Interviewer: The starting design is an antibody Fv against a transcriptional regulator, with its heavy chain (HC) and light chain (LC) each numbered sequentially.

Target: MTANEQIIALVKPEYLKKIPKIFRKHATESTCKLIAREHVDLYKAFEDGEPTESQKQEMTDLINGIFEERMKKHKMM

Starting design: VH: QVQLQESGPGLVKPSQTLSLTCSFSGFSEPLSQMSVGWIRQPSGKGLEWLAYIDKNDNTEYNPSLKSRLTISKDTSKNQVSLKITSVTAADTAVYFCARVNWFGFDYWGQGTLVTVSS VL: DIQMTQSTSSLSASVGDRVTITCRASQRIGNDLAWYQQKPGKAVKLLIYYASRLRSGVPSRFSGSGSGTDYTLTISSLQQEDFATYFCQQLYSNPVTFGQGTKLEIK

A model of the two together, with the target as the first chain:
């Protein structure tokens, strides 16, 4: 699994389902690009294939927080 | 007040290239952070989606028309363009641009009529 | 392509009526469905997204429901300003496709 696939797998399924399928890949890839740019060390842990349990939890909180903020902006929550 | 405005030639001859522009005003985000799509409606017919361009400049096209379509952004002019090559009478329609977001096409222009005629 | 069918092309009703407009997809679309209002001379308005979510600023008399292949738009008490054409849209697969529209005429 790629780093992006591992990270996207941490998103709550209910968040992904509210994004229309035609836009879903663009939304998730754009979010991973943001994380790679703004959270370099955390992203690299996933690229190296050995994130700790603490790093997995930190990534889980981060990506779900990003989706929550976007959902609130679009009145989906 | 947010507004999208289509601009087009009105009349185009068969086999020519149809060029359309969409201009944006009143939005809090710049065009570089927006996703934009094009839709057309032939007289007395349903709506047909044509293309969109996202905030990362990735494009998607209606597969039935893909070989004839080009969508692009010019952020310096605050405009999105659509080109349709090799037009025929079947391309006569009202053409709309719209902002695209996660839940759909949330702001539309009023449309511009293009007639393809000899 | 996913075909979106609105079986009723025109509907007449009186102010205060409860009105339903139906939309059927040719396959399951996972609630990736939007409803729009089109009035002559005005920009198209997004009303409902994700099948049932009301867009901010849209009156609460509008609601959306359905799942799988069958979806409805409901206006619980029709107002004079609701005279318009209503169409559905799937956002599940390329190409994005629309229903043919239902023209609502107020009697």

How does it sit?

Designer: Every structure and outcome here is a computed prediction, untested by experiment. HC W102 lies against the target's I19, A27, F67, R70 and M71. HC Y52, HC V100 and LC L91 gather around target F23. Two positive side chains sit near like charges: HC K55 by target R70, and LC R53 by target K18. This design is our initial baseline.

Interviewer: Take HC Y to W at position 52, V to K at position 100 and N to L at position 101. Does that mutant outperform the baseline?

Designer: HC Y52 touches target F23 and H26, HC V100 touches F23, and HC N101 touches target H74. The mutant is predicted to underperform badly. No reliable pose emerges, so crowding or a buried charge near F23 is only a guess.

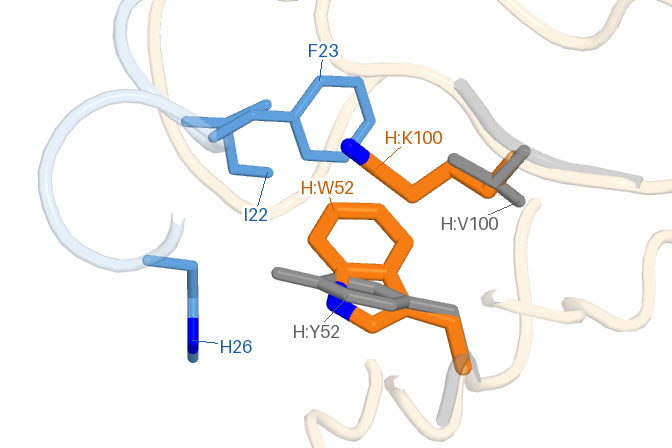
HC Y to W at position 52 and V to K at position 100 are overlaid on the earlier pose, with old side chains gray, new ones orange, and target I22, F23 and H26 blue. Each close-up shows one of several predicted models, with close polar atoms joined by dashes; the text counts only contacts that most of the models share.

Interviewer: Is HC F to Y at position 103 predicted to bind more tightly or more loosely?

Designer: The phenylalanine rests on target H74. Predicted binding is about the same, so the baseline stays. Tyrosine touches H74 and also target M76, suggesting room for a hydroxyl but little use for it.

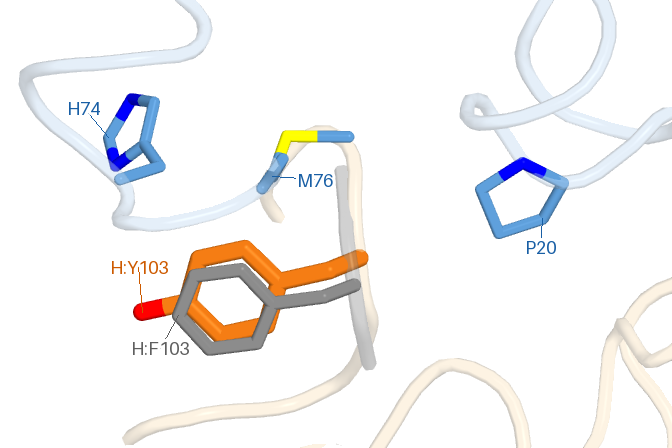
HC F to Y at position 103 is shown with target P20, H74 and M76.

Interviewer: Are HC Q to D at position 33 and K to V at position 55 an improvement?

Designer: HC Q33 has no steady contact, and HC K55 sits near target R70. Yes, a predicted improvement, and this becomes the baseline. The aspartate forms salt bridges with target K33 and R37, while the valine lies against target E29, S30 and K33. Adding attraction and removing repulsion could both help, though their shares can't be separated.

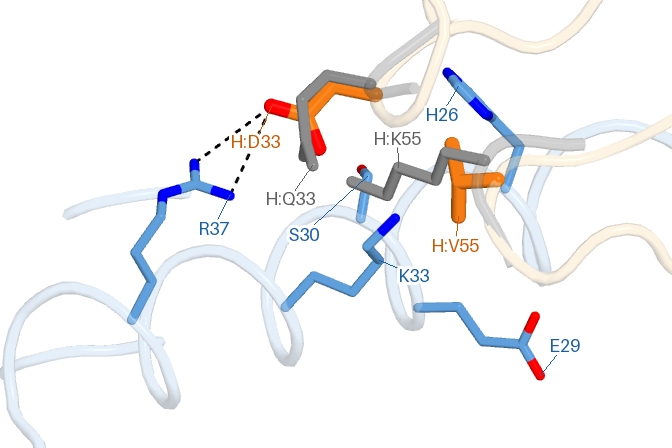
HC Q to D at position 33 and K to V at position 55 are shown in the new pose with target E29, S30, K33 and R37.

Interviewer: HC N to S at position 56: good idea or bad?

Designer: The asparagine hydrogen-bonds to target E29. Neither, really: predicted binding holds steady, and the baseline stays. Serine makes that bond too, which probably explains the tie.

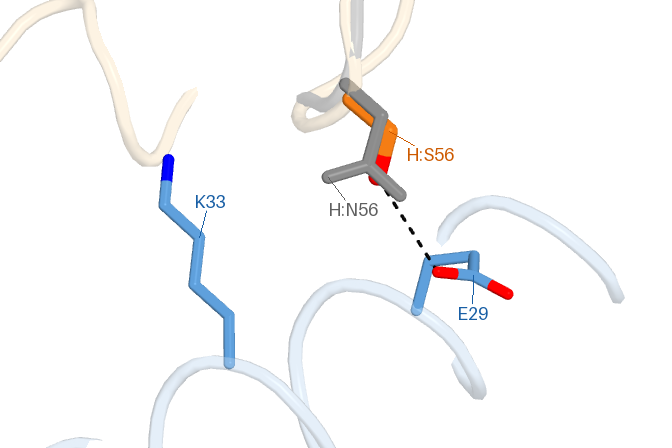
HC N to S at position 56 appears beside target E29 and K33.

Interviewer: Should we expect a binding gain from HC Y to T at position 52, HC V to Q at position 55 and LC L to V at position 91?

Designer: HC Y52 touches target F23, and HC V55 touches target E29, S30 and K33. LC L91 contacts target P20 and F23, with backbone hydrogen bonds to target K21 and I22. No, the mutant loses predicted binding. The glutamine bonds to target H26, but threonine makes no steady contact and the LC valine lacks those backbone bonds. A looser hold around F23 may be responsible.

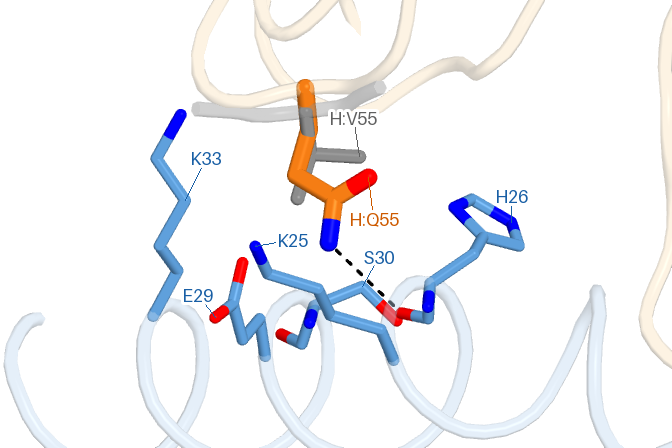
HC V to Q at position 55 is shown with target H26, E29, S30 and K33.

Interviewer: Does a mutant with HC S to Q at position 32, V to N at position 55 and F to L at position 103 outperform the baseline?

Designer: HC S32 and V55 both make backbone hydrogen bonds with target K33, and HC F103 now touches target I19, M71, H74 and M76. It is predicted to underperform. Glutamine loses contact, asparagine only grazes target S30, and leucine keeps just H74 and M76. HC D33 also loses its bridge to target R37, so several losses may add up.

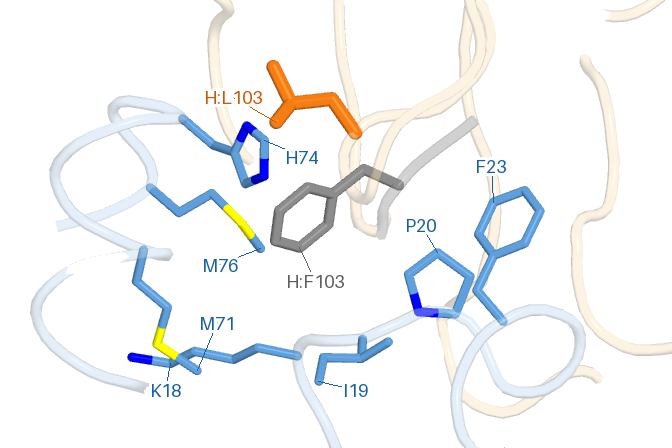
HC F to L at position 103 appears among target I19, M71, H74 and M76.

Interviewer: Would LC N to F at position 94 tighten or loosen modelled binding?

Designer: The asparagine only brushes target I22. Modelled binding tightens, and the change joins the baseline. The ring settles against I22, which LC V96 stops touching. A broad nonpolar face probably covers isoleucine better than a small amide does.

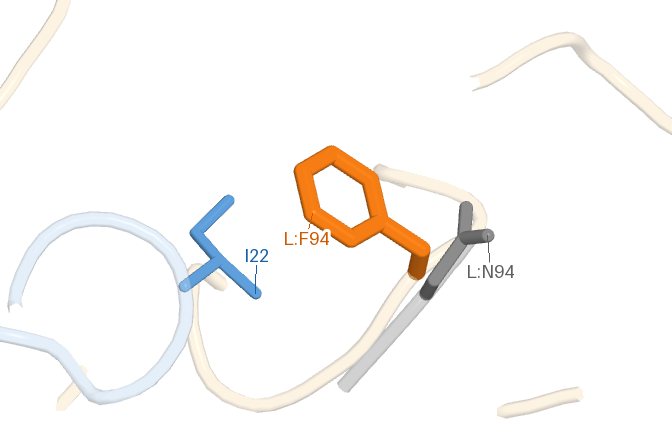
LC N to F at position 94 is shown beside target I22.

Interviewer: Is it an improvement to combine HC S to E at position 32, LC D to N at position 32 and LC Y to N at position 50?

Designer: HC S32 bonds to target K33, LC D32 contacts target P20 and K21, and LC Y50 lies against target K18 and M76. No, a predicted step backward. The backbone bonds survive, but LC N32 leaves P20, and LC N50 trades packing against K18 for a bond to its backbone. Reduced packing is a plausible cause.

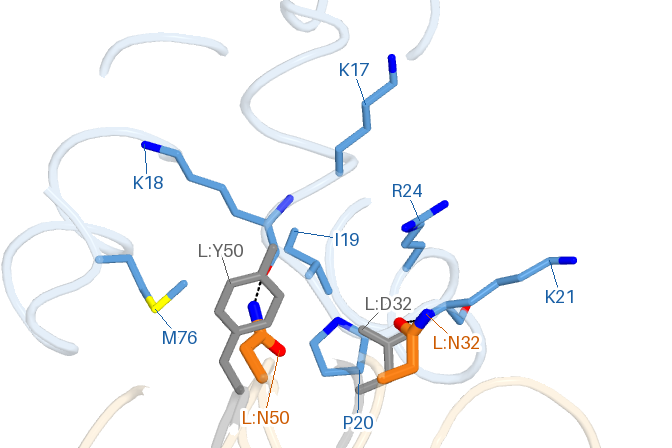
LC D to N at position 32 and Y to N at position 50 appear with target K18, P20, K21 and M76.

Interviewer: HC P to D at position 30, M to Y at position 34 and F to Y at position 103: good idea or bad?

Designer: The proline has no steady contact, the methionine grazes target H26, and the phenylalanine touches target I19, M71, H74 and M76. Bad idea by the prediction: binding drops. HC Y103 exchanges M71 for target P20, while the other two gain nothing. That tyrosine was neutral alone on an earlier baseline, and the contacts don't clearly explain this drop.

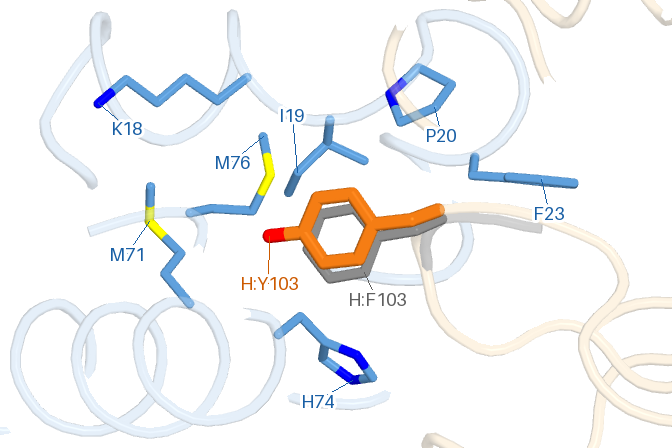
HC F to Y at position 103 is shown with target I19, P20, M71, H74 and M76.

Interviewer: Do HC D to S at position 54 and N to D at position 56 gain predicted binding?

Designer: HC D54 skims target K25, and HC N56 bonds to target E29. No, they lose predicted binding. The serine picks up a bond to E29, but the new aspartate puts negative charge against that glutamate. Repulsion is the likely cost.

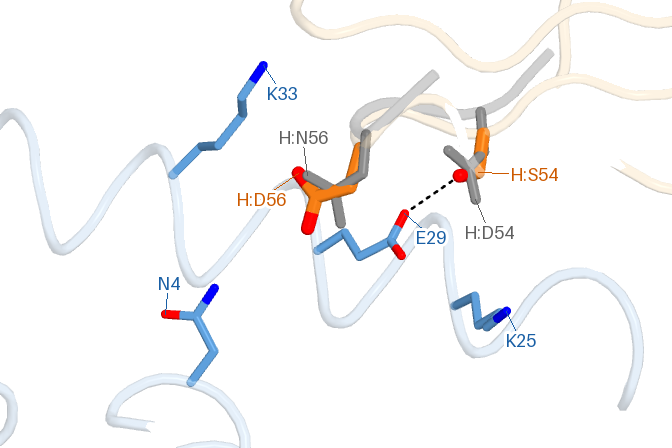
HC D to S at position 54 and N to D at position 56 appear with target K25, E29 and K33.

Interviewer: Does pairing LC R to D at position 53 with Y to F at position 92 outperform the baseline?

Designer: LC R53 now rests on target M76, and LC Y92 on target K21. The pair is predicted to underperform by a wide margin. Both contacts persist, and the aspartate even adds a salt bridge to target K18, so the contacts leave the loss unexplained.

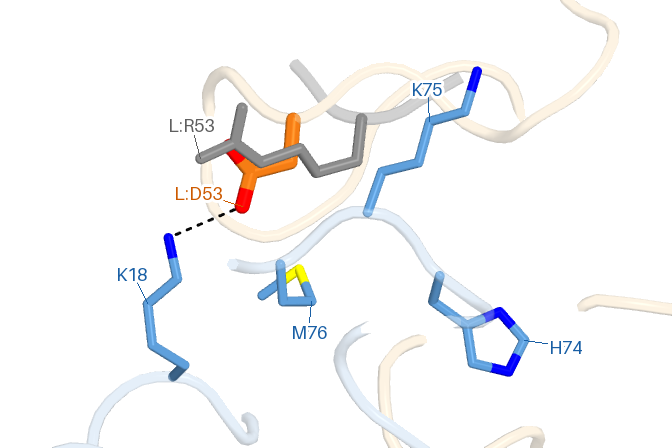
LC R to D at position 53 is shown with target K18 and M76.

Interviewer: Is tighter or looser binding expected from HC F to D at position 103?

Designer: The ring sits among target I19, M71, H74 and M76. Expected binding is far looser. Aspartate hardly reaches H74, and LC Y50 and R53 lose M76 as well. A short, charged side chain seems poorly suited to this largely nonpolar patch.

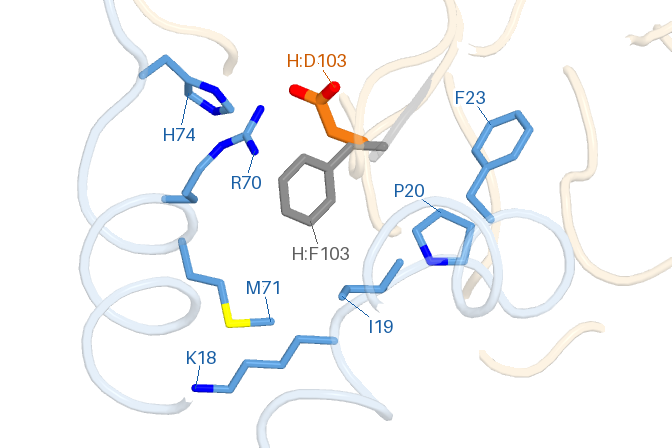
HC F to D at position 103 appears with target I19, M71 and H74.

Interviewer: Are LC Y to H at position 49, L to D at position 91 and F to V at position 94 an improvement?

Designer: LC Y49 contacts target H74 and M76, LC L91 runs along target P20 through F23, and LC F94 covers target I22. No, a large predicted step backward. Histidine keeps only M76, valine still touches I22, and aspartate loses I22 and the backbone bonds. Charge beside nonpolar F23 may be costly, but no change is isolated here.

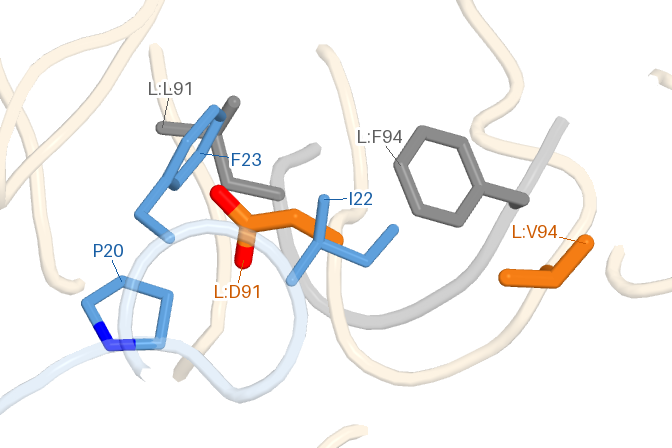
LC L to D at position 91 and F to V at position 94 are shown with target P20, I22 and F23.

Interviewer: HC M to T at position 34: good idea or bad?

Designer: The methionine only grazes target H26. Neither: computed binding holds steady, and the baseline stays. Threonine is just as marginal, which may be why. A salt bridge appears between HC E29 and target R70 without evident benefit.

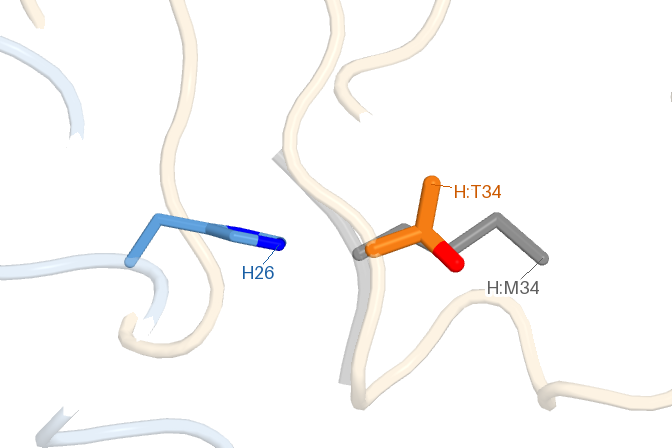
HC M to T at position 34 appears beside target H26.

Interviewer: Should we expect a binding gain from HC S to A at position 35, HC G to A at position 104 and LC L to Q at position 91?

Designer: The serine hydrogen-bonds to target H26, the glycine brushes target F23, and the leucine lines target P20 through F23. Yes, predicted binding rises, and all three enter the baseline. HC A35 touches H26 without the bond, HC A104 still only brushes F23, and LC Q91 keeps leucine's contacts. Elsewhere, HC D33 gains a bridge to target K33. Alanine might stiffen the HC loop at position 104, but the contacts don't settle the cause.

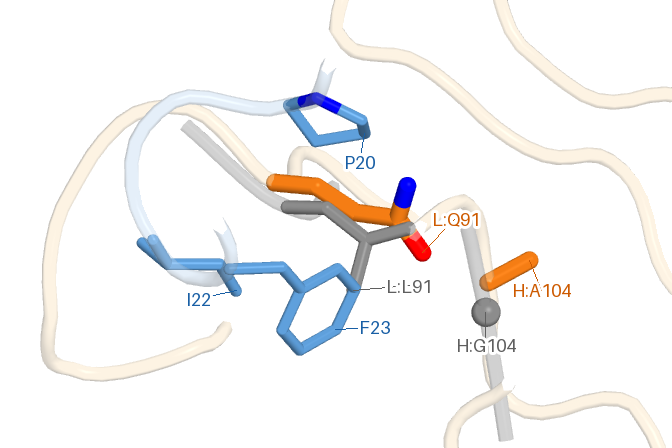
LC L to Q at position 91 and HC G to A at position 104 are shown with target P20, I22 and F23.

Interviewer: Does LC Y to S at position 49 outperform the baseline?

Designer: The tyrosine touches target H74 and M76 and bonds to the backbone of H74. No, predicted performance is on par, so tyrosine stays. Serine scarcely reaches M76, suggesting those contacts contribute little.

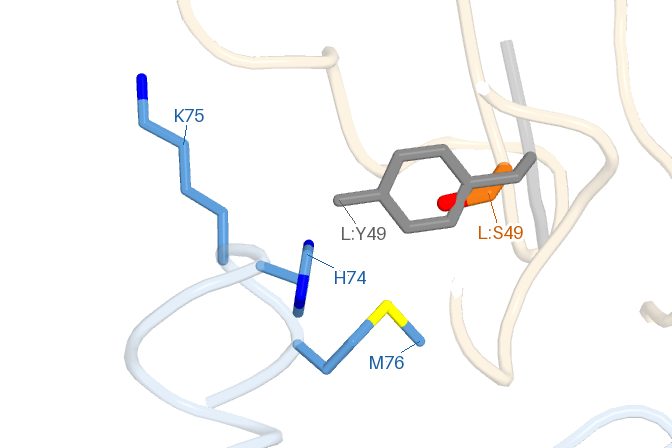
LC Y to S at position 49 appears with target H74, K75 and M76.

Interviewer: With HC F to L at position 103, LC R to V at position 53 and LC Q to L at position 91, is predicted binding tighter or looser?

Designer: HC F103 touches target I19, M71, H74 and M76, LC R53 touches M76, and LC Q91 lines target P20 through F23. Neither: it is predicted to bind about as well, and the baseline stays. HC L103 keeps only H74 and M76, while both LC positions hold their contacts. A smaller nonpolar residue seems tolerable at HC position 103, unless the other changes mask a cost.

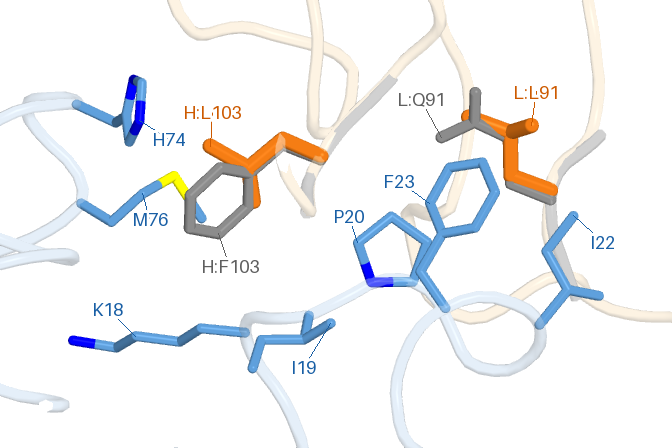
HC F to L at position 103 and LC Q to L at position 91 are shown with target I19, P20, I22, F23, H74 and M76.

Interviewer: Is HC F to Y at position 105 an improvement?

Designer: The phenylalanine leans on target F23. No, the prediction is roughly equal, and the change isn't kept. Tyrosine meets F23 too, so the shared ring probably does the work.

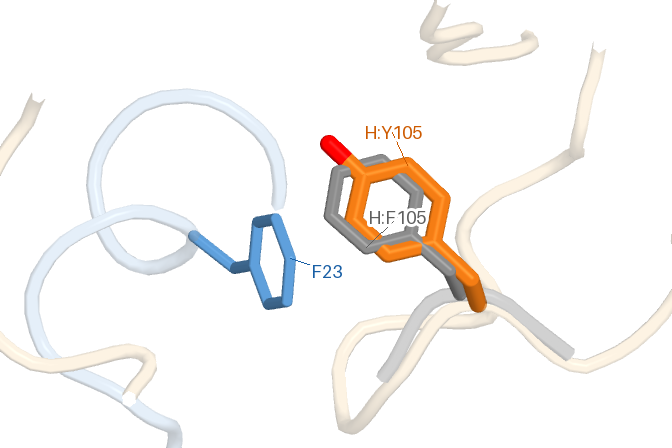
HC F to Y at position 105 appears beside target F23.

Interviewer: Which design comes out best overall?

Designer: Its HC carries Q to D at position 33, S to A at position 35, K to V at position 55 and G to A at position 104. Its LC carries L to Q at position 91 and N to F at position 94. It is predicted to bind far better than the start, with a confidently modelled interface.

Final design: VH: QVQLQESGPGLVKPSQTLSLTCSFSGFSEPLSDMAVGWIRQPSGKGLEWLAYIDVNDNTEYNPSLKSRLTISKDTSKNQVSLKITSVTAADTAVYFCARVNWFAFDYWGQGTLVTVSS VL: DIQMTQSTSSLSASVGDRVTITCRASQRIGNDLAWYQQKPGKAVKLLIYYASRLRSGVPSRFSGSGSGTDYTLTISSLQQEDFATYFCQQQYSFPVTFGQGTKLEIK

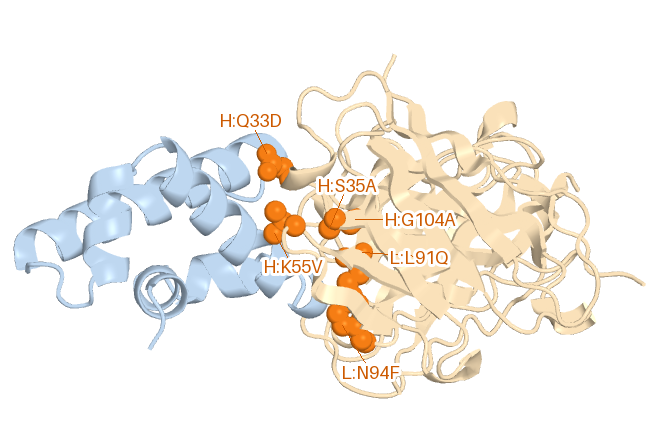
The whole final complex is shown with the target pale blue, the binder pale orange, and side chains that differ from the start as orange spheres.

Interviewer: So what does this target want from a binder?

Designer: The predictions favor nonpolar cover on two patches. HC W102 and F103 supply it across target I19, F67, M71, H74 and M76. Around target I22 and F23, it comes from LC F94 and HC Y52, V100 and F105, with glutamine or leucine at LC position 91 preserving the backbone bonds. Along target E29 to R37, they favor aspartate at HC position 33 together with valine at HC position 55, and a neutral hydrogen-bonding residue at HC position 56.

The clearest thing to avoid is aspartate at HC position 103. Combined changes also argue, less directly, against an acid at HC position 56, charge beside target F23, smaller residues at HC position 52 or LC position 50, and pairing LC D53 with LC F92. An extra salt bridge alone does not guarantee better predicted binding.